Client: My target is FliS, a flagellar secretion chaperone from Desulfovibrionales: MYSNAARAYFSTKVNTTSQEELVVMLFEAAIKFLEQAKIKIEEKDYQEKGNAISKTLDIIAELDSSLNTERGGEVAQNLHALYQFCQSRLLMANLKMDVQIIDEVIGMLKEVGSAFAEVIQSQKLK

My starting design is a 66-residue minibinder: MDESIREIRARLVSGAKVLVAVLRSGEEPEDPAIRELVRQWVGVAPPQSDGPPDRIRRAALRFIVD

The predicted pose of the binder on its target:
Amino acid sequence: MYSNAARAYFSTKVNTTSQEELVVMLFEAAIKFLEQAKIKIEEKDYQEKGNAISKTLDIIAELDSSLNTERGGEVAQNLHALYQFCQSRLLMANLKMDVQIIDEVIGMLKEVGSAFAEVIQSQKLK
Amino acid sequence: MDESIREIRARLVSGAKVLVAVLRSGEEPEDPAIRELVRQWVGVAPPQSDGPPDRIRRAALRFIVD
């Protein structure tokens, strides 16, 4: 739970951050919720596990719906397919409480998010 | 024509790893295929917020700030 000062800081940051950097921040949030879901499975807190996976699913849906297929070409097409795959895997992980499936999705989100972060960083130096 | 999800994942993840390694080297990529890959990754970003509601920013407020 954030303090009021921390919430004000993050709200200002989100409202002043470029959309490209916000995508990176959303990848980081999705990964954080999946790490929480693994912890909640271990603690047998199945309600909070479901909440964490649901938040991740919602983030992925927003990322998917925001893809620019005209400019993103084949990468956008592949990302769309990967996002749908991740959502399907997370529904299965939620049903079976399967930490290995959650790890699979975390790995994919980390690699995609790292690529976004590096590309955005490289474009700032131009 | 649909490719298997396994192949799509492998291509995307493999390409991302190569891209990250090239970009972390700090040098501008000379290979036209790598430059095209960079262009496509930049291009997937959502459009500027001058127009319709900023979907990504609303998601960030919801899931990062609460």
């Amino acid at each position: 739970m954030y303090s009021n000062a921390a919430r004000a800081y993050f709200s200002t940051k989100v409202n002043t951050t470029s959309q490209e950097e916000l995508v990176v921040m959303l990848f980081e949030a999705a990964i954080k919720f999946l790490e929480q879901a693994k912890i909640k499975i271990e603690e047998k807190d199945y309600q909070e596990k479901g909440n964490a996976i649901s938040k991740t699913l919602d983030i992925i849906a927003e990322l998917d719906s925001s893809l620019n297929t005209e400019r993103g070409g084949e990468v956008a097409q592949n990302l769309h397919a990967l996002y749908q795959f991740c959502q399907s895997r997370l529904l299965m992980a939620n049903l079976k409480m399967d930490v290995q499936i959650i790890d699979e999705v975390i790995g994919m989100l980390k690699e995609v998010g790292s690529a976004f972060a590096e590309v955005i960083q490289s474009q700032k130096l131009k | 024509m649909d490719e298997s999800i396994r192949e799509i994942r492998a291509r995307l993840v493999s390409g991302a790893k190569v891209l990250v390694a090239v970009l972390r080297s700090g040098e501008e990529p000379e290979d036209p295929a790598i430059r095209e890959l960079v262009r496509q990754w930049v291009g997937v970003a959502p459009p500027q917020s001058d127009g319709p509601p900023d979907r990504i920013r609303r998601a960030a407020l919801r899931f990062i700030v609460d």

How does it sit?

Consultant: The structures, and every verdict on whether binding rises, falls or holds, are computed rather than measured. Binder helix 1 lies along the target's C-terminal helix, and helix 2 sits against target Val75 and Phe116. A loop leads to helix 3, which covers target Val14, Leu22, Leu26 and Phe33 and forms salt bridges with target Asp58 and Glu62. This design is our first incumbent, the best so far, on which changes are made.

Client: How would binding shift if the binder took on Phe63→Val?

Consultant: Phe63, in helix 3, rests against target Phe33, Lys55, Asp58 and Ile59. Binding is predicted to weaken. No reliable pose emerges, but valine is probably too small to cover the ring's patch.

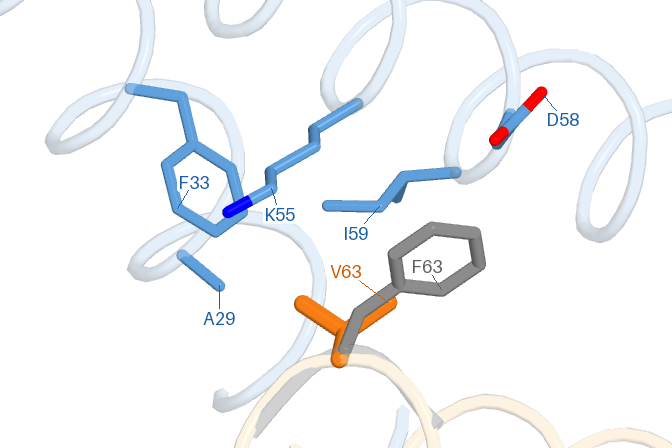
Phe63→Val near target Phe33 and Ile59, with the old side chain gray, the new one orange and target residues blue. Dashes in these pictures mark polar contacts in a single prediction; a bond that most other predictions lack is treated as absent in the text.

Client: Does Val42→Leu with Ala59→Arg strengthen the binder's hold?

Consultant: Val42 in helix 2 touches target Gln123, and Ala59 in helix 3 meets target Leu26 and Glu62. No, predicted binding gets weaker, and the binder's placement is uncertain. Arginine may crowd a spot suited to alanine, though this design cannot separate the changes.

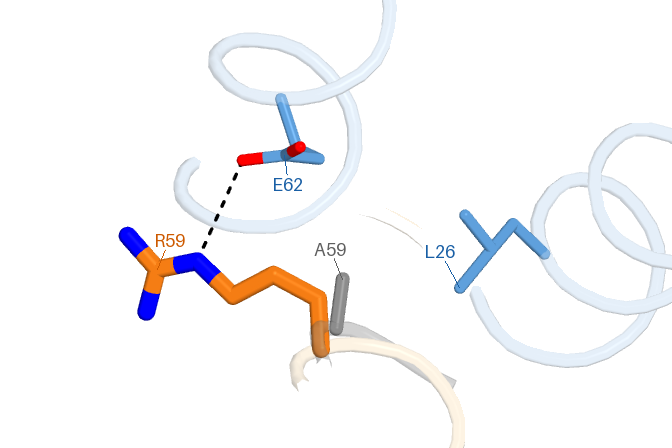
Ala59→Arg beside target Leu26 and Glu62.

Client: Can you tell me whether Asp54→Leu improves or worsens binding?

Consultant: Asp54, in the loop before helix 3, only grazes target Gln19. The change greatly worsens predicted binding, leaving no dependable pose. That faint contact doesn't explain it; perhaps aspartate stabilizes the start of the helix.

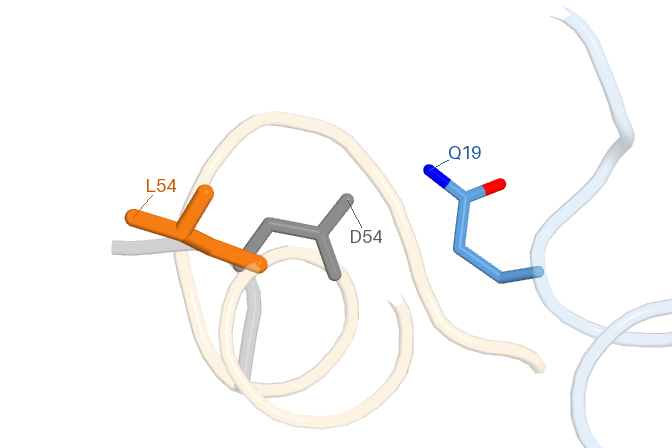
Asp54→Leu beside target Gln19.

Client: Tell me plainly whether Gln40→Asn with Arg57→Phe helps or harms.

Consultant: Gln40 in helix 2 touches target Gly72 and hydrogen-bonds to the backbone of target Val75. Arg57 in helix 3 lies on target Leu22 and bonds to the backbones of target Val14 and Thr17. The pair harms predicted binding badly. There is no trustworthy structure, but phenylalanine cannot make arginine's side-chain hydrogen bonds, and asparagine may fall short.

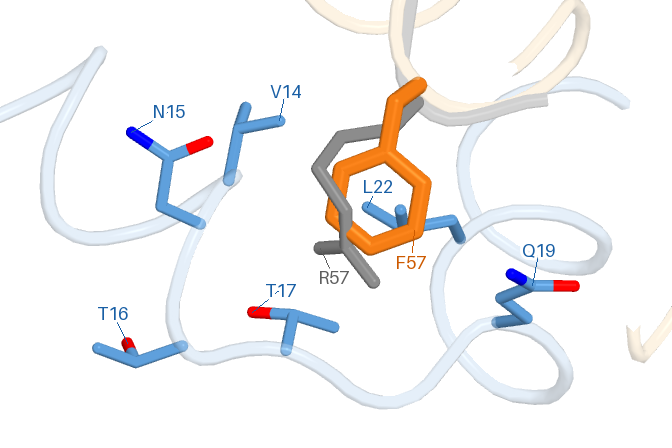
Arg57→Phe among target Val14, Thr17 and Leu22.

Client: How would binding shift with Ala45→Tyr?

Consultant: Ala45, in the loop after helix 2, touches target Glu20, and its backbone bonds to target Arg71. Binding is predicted to strengthen greatly, making this the incumbent. Tyr45 nestles among target Val23, Leu63, Ser66, Leu67 and Phe116, hydrogen-bonding to target Tyr83 and the Leu63 backbone. It probably fills a largely hydrophobic pocket that alanine cannot reach, while satisfying its hydroxyl.

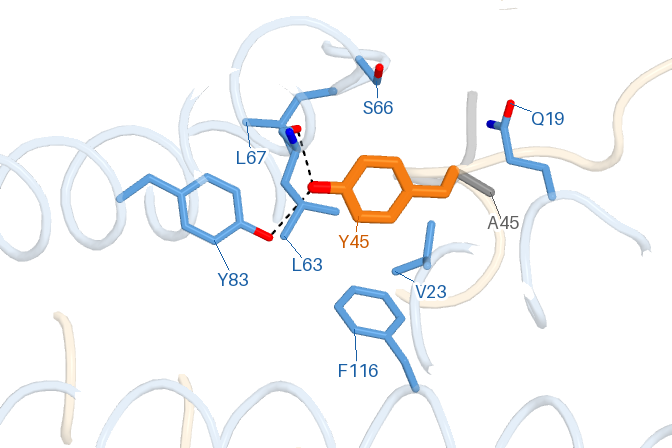
Ala45→Tyr among target Val23, Leu63, Tyr83 and Phe116.

Client: Does Arg24→Tyr with Arg62→His strengthen the hold?

Consultant: Arg24 in helix 1 forms a salt bridge with target Glu118, as Arg62 in helix 3 does with target Asp58. No, computed binding gets much weaker, with no settled pose. Losing both charge pairs is a plausible cause, but either change could dominate.

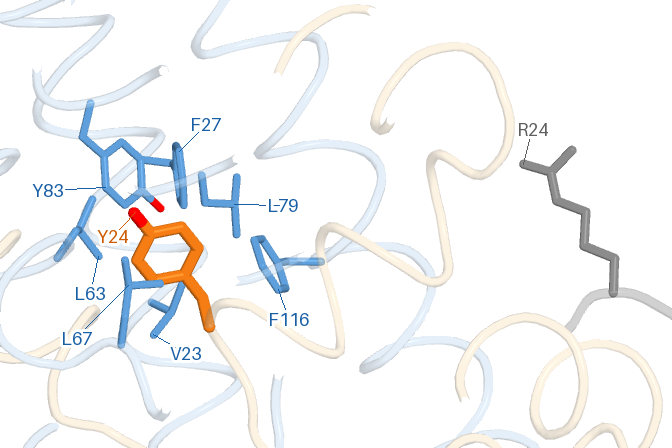
Arg24→Tyr laid onto the incumbent's pose, with target Val23, Leu79 and Phe116 drawn.

Client: Would Trp41→Phe with Asp54→Thr improve or worsen binding?

Consultant: Trp41 in helix 2 lies against target Val75, Ala115 and Phe116, while Asp54 brushes target Gln19. Predicted binding worsens sharply, and the new contacts are uncertain. The smaller ring may leave a gap, or losing aspartate may again be costly.

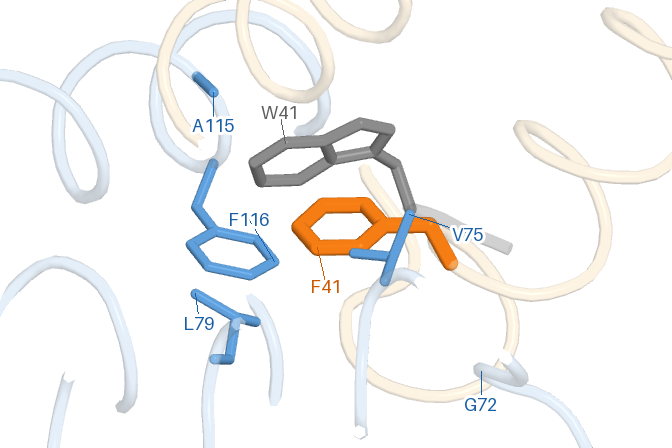
Trp41→Phe laid onto the incumbent's pose, near target Val75, Ala115 and Phe116.

Client: Plainly, does Gln40→Glu with Gly43→Tyr help or harm?

Consultant: In helix 2, Gln40 meets target Gly72, Gly73 and Val75, and Gly43 skims the target loop around Arg71. Neither, really: predicted binding holds, and the incumbent stays. Glu40 keeps those contacts and bonds to the backbone of target Glu74, while Tyr43 leans on target Arg71. These additions may be too exposed to matter.

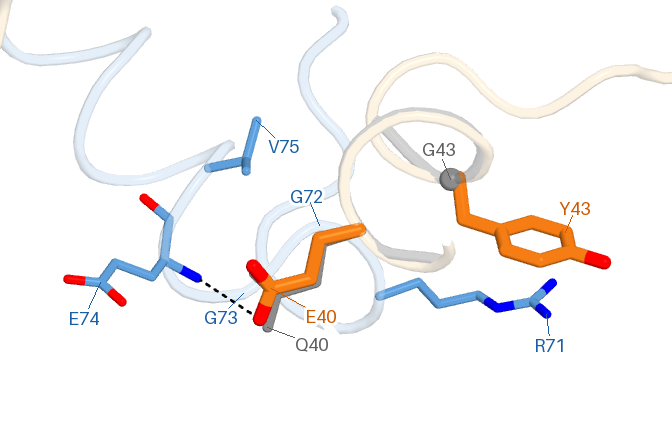
Gln40→Glu and Gly43→Tyr along target Arg71 through Val75.

Client: How would binding shift if the binder took on Leu37→His?

Consultant: Leu37 in helix 2 hardly reaches target Val75. Binding is not expected to shift, so leucine stays. Histidine is equally peripheral, which probably explains the tolerance.

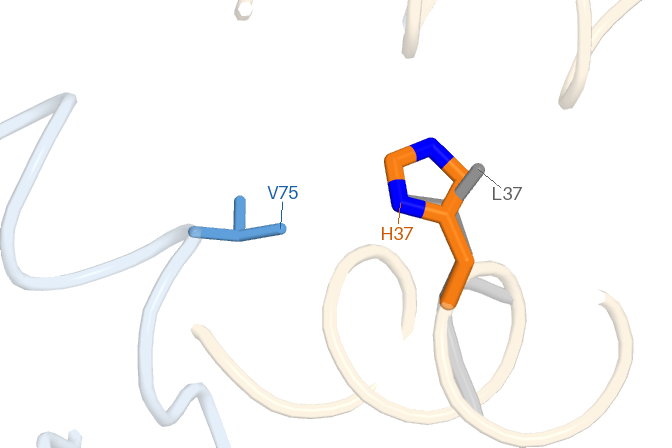
Leu37→His near target Val75.

Client: Does Tyr45→Val strengthen the hold?

Consultant: Tyr45 occupies the pocket lined by target Leu63, Leu67 and Phe116. No, modelled binding gets weaker. Valine touches only target Gln19 and Val23 and loses the hydrogen bonds, suggesting that a hydrophobic side chain here also needs reach.

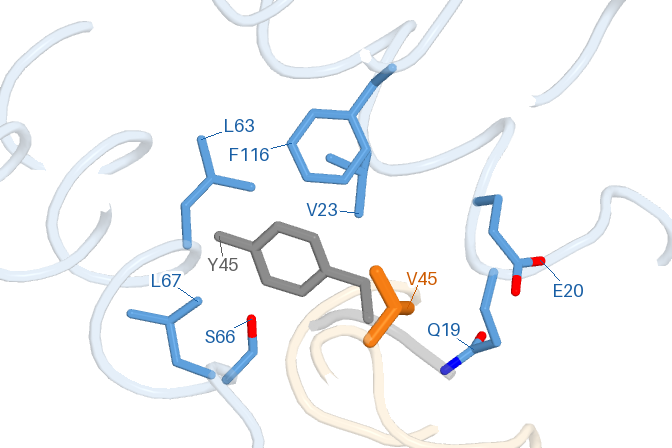
Tyr45→Val among target Gln19, Val23, Leu63 and Phe116.

Client: Can you tell me whether Glu3→Pro with Val42→Leu improves or worsens binding?

Consultant: Glu3, near the binder's N-terminus, has no lasting target contact, and Val42 now just grazes target Val119. The pair improves predicted binding and joins the incumbent. Leu42 packs against target Val119. Pro3 stays clear, but binder Met1 gains target Phe85, Glu104 and Met108. Leucine's reach or a repositioned terminus could be responsible. It also makes Arg59 the likelier problem in leucine's earlier pairing.

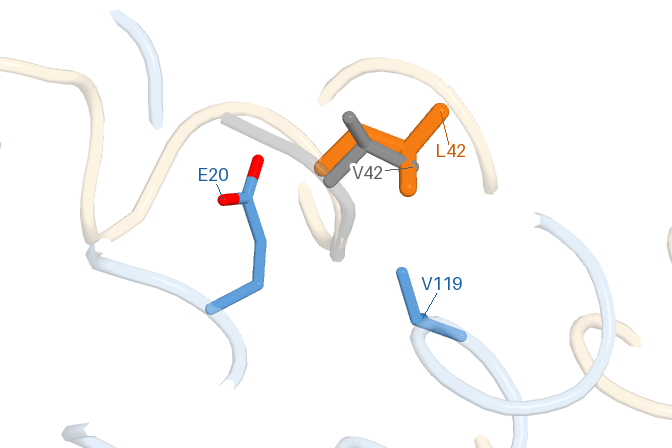
Val42→Leu with target Glu20 and Val119.

Client: Tell me whether Leu19→Val with Arg55→Gln helps or harms.

Consultant: Leu19 in helix 1 scarcely meets target Ala115 and Val119. Arg55 in helix 3 forms a salt bridge with target Glu62 and touches target Ser65. The pair helps predicted binding, and both changes carry forward. Val19 settles on target Val119, and Gln55 hydrogen-bonds to both of arginine's partners. Binder Ala16, Val20 and Leu23 gain contacts while Met1 loses its own. Helix 1 may seat more closely, though neither change earns sole credit.

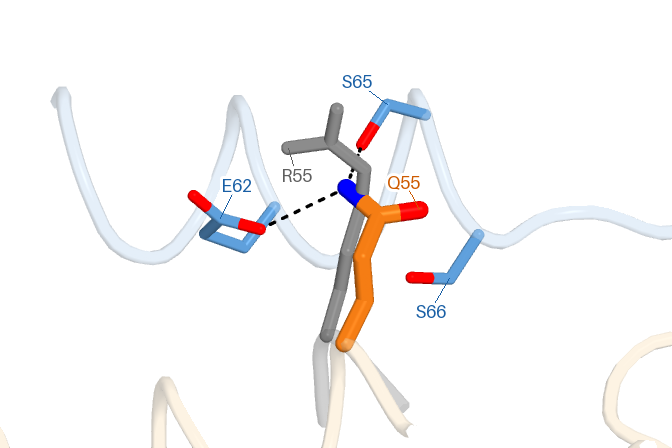
Arg55→Gln beside target Glu62, Ser65 and Ser66.

Client: How would binding shift with Val44→Ser and Tyr45→Phe?

Consultant: Val44, ending helix 2, contacts target Gly72, Val75, Ala76, Leu79 and Phe116, and shares a backbone hydrogen bond with target Asn68. Tyr45 bonds to target Tyr83 and Leu63. Binding is predicted to weaken. Ser44 makes only glancing contact, and Phe45 moves to target Phe116 and Ile120. Lost hydrophobic packing and the missing tyrosine hydroxyl may both contribute.

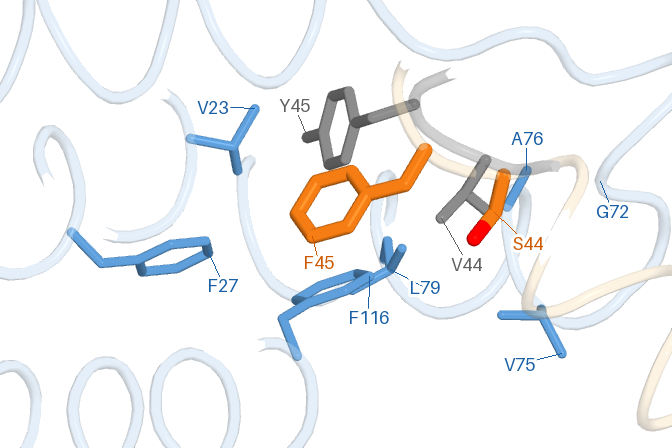
Val44→Ser and Tyr45→Phe among target Val23, Val75, Leu79 and Phe116.

Client: Does Val44→Ala with Leu61→Val strengthen the hold?

Consultant: Val44 sits in that patch around target Leu79, and Leu61 in helix 3 rests on target Val14. No, predicted binding gets far weaker. Ala44 keeps the backbone bond but loses the packing, and Val61 hardly reaches target Val14. Trimming both side chains probably loosens two separate parts of the interface.

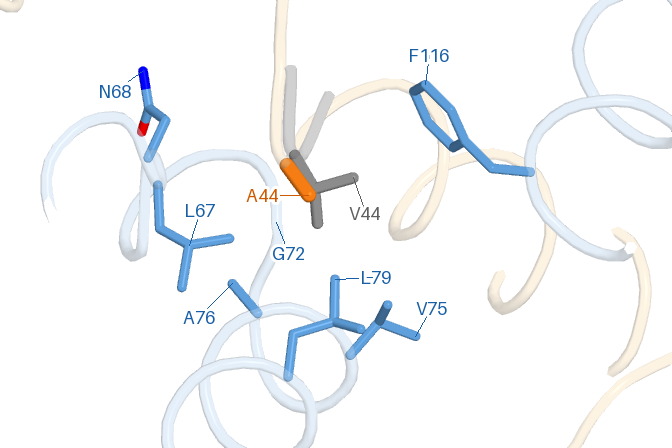
Val44→Ala among target Asn68, Val75, Leu79 and Phe116.

Client: Would Gly43→Asp with Gln55→Arg improve or worsen binding?

Consultant: Gly43 skims target Asn68, Arg71 and Gly72, and Gln55 bonds to target Glu62 and Ser65. Neither; the prediction looks neutral, and the incumbent stands. Asp43 forms a salt bridge with target Arg71, and Arg55 regains one with target Glu62. Binder Arg39 also approaches target Arg71, so repulsion may offset any gain.

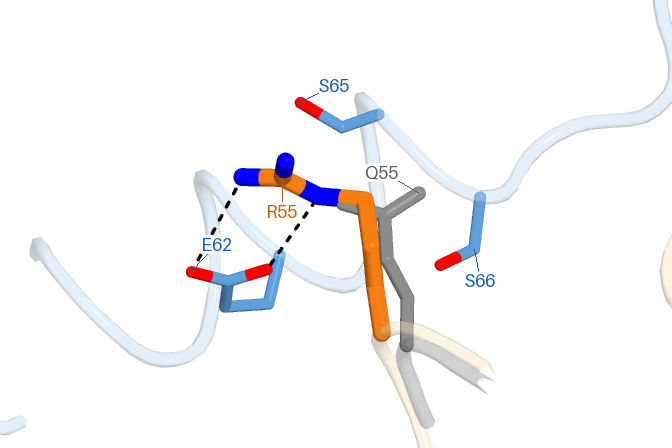
Gln55→Arg beside target Glu62, Ser65 and Ser66.

Client: Tell me plainly whether Asp54→Thr alone helps or harms.

Consultant: Asp54 still only brushes target Gln19. The change harms predicted binding severely, even though Thr54 packs against that glutamine and hydrogen-bonds to it. Far away, binder Ile5 loses target Leu82 and Phe85. Local contacts don't explain the result, but every replacement here fits the idea that aspartate supports the binder's own shape.

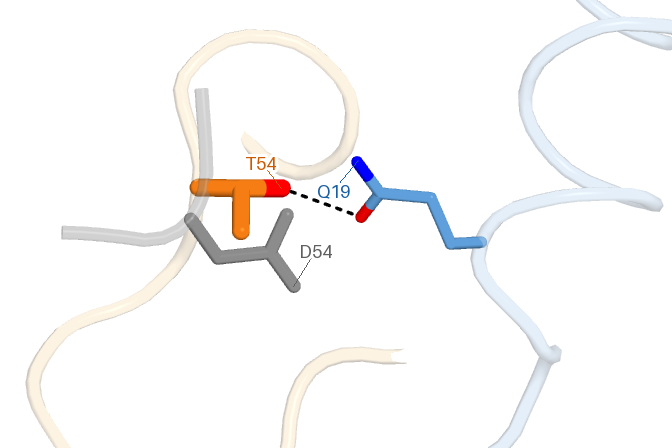
Asp54→Thr beside target Gln19.

Client: How would binding shift with Arg24→Glu and Val65→Gly?

Consultant: Arg24 now hydrogen-bonds to target Ser122, and Val65, ending helix 3, touches target Arg7, Phe10 and Ser11. Predicted binding stays about level, so neither is adopted. Both new residues retain only faint contact, suggesting that these edge positions contribute little here.

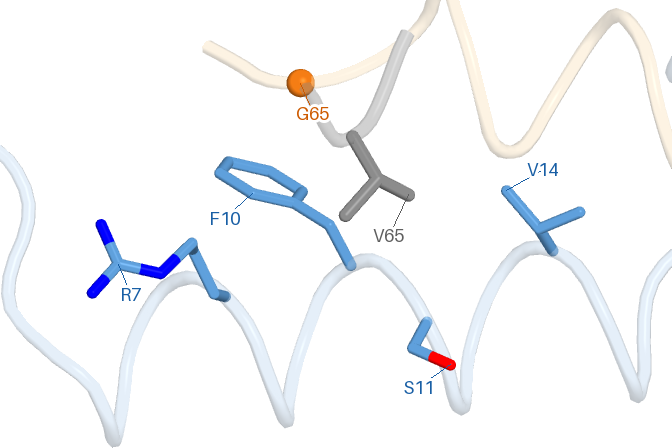
Val65→Gly near target Arg7, Phe10 and Ser11.

Client: Does Ile56→Arg with Leu61→Pro strengthen the hold?

Consultant: In helix 3, Ile56 nestles among target Gln19, Leu22, Val23, Leu26 and Ser66, while Leu61 meets target Val14. No, computed binding gets much weaker, without a credible pose. Arginine probably puts charge into a hydrophobic patch, and proline may disrupt the helix.

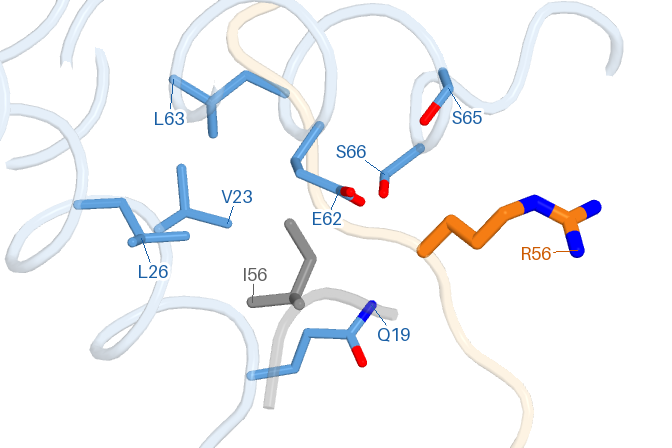
Ile56→Arg laid onto the incumbent's pose, near target Val23, Leu26 and Ser66.

Client: Can you tell me whether Ile5→Met improves or worsens binding?

Consultant: Ile5 in helix 1 touches target Leu82 and Phe85. Neither; it looks neutral in the prediction, and isoleucine stays. Methionine adds target Ala81 and Met108, but binder Val44 loses target Phe116, possibly an even trade.

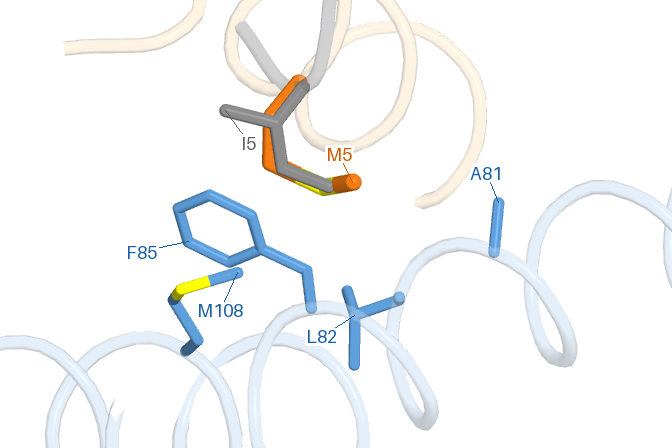
Ile5→Met among target Ala81, Leu82, Phe85 and Met108.

Client: Which design ranks best overall?

Consultant: The incumbent carrying Glu3→Pro, Leu19→Val, Val42→Leu, Ala45→Tyr and Arg55→Gln. Its interface is confidently modelled, and it is predicted to bind far better than the start: MDPSIREIRARLVSGAKVVVAVLRSGEEPEDPAIRELVRQWLGVYPPQSDGPPDQIRRAALRFIVD

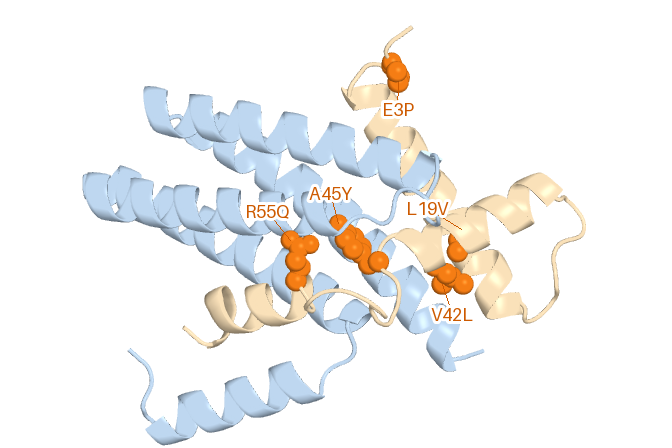
The whole final complex, with the target pale blue, the binder pale orange and side chains that differ from the start as orange spheres.

Client: So what does this target want from a binder?

Consultant: The predictions most clearly favor tyrosine at binder position 45, with its ring among target Val23, Leu63, Leu67 and Phe116 and its hydroxyl reaching target Tyr83. They also favor a large aromatic at binder position 63 and aspartate at 54, although that aspartate hardly meets the target.

Paired changes give less certain support to hydrophobic packing from binder Trp41, Val44, Ile56 and Leu61, a small Ala59, Arg57 against the target backbone and Arg62 opposite target Asp58. Binder Pro3 with Leu42, and Val19 with Gln55, are favored as pairs. Binder positions 5, 37, 43 and 65 appear more forgiving.

The predictions argue against shrinking well-packed side chains, pushing arginine toward target Leu26, or putting proline inside helix 3. Extra contacts at the rim do not reliably improve predicted binding, so the filled pockets deserve priority.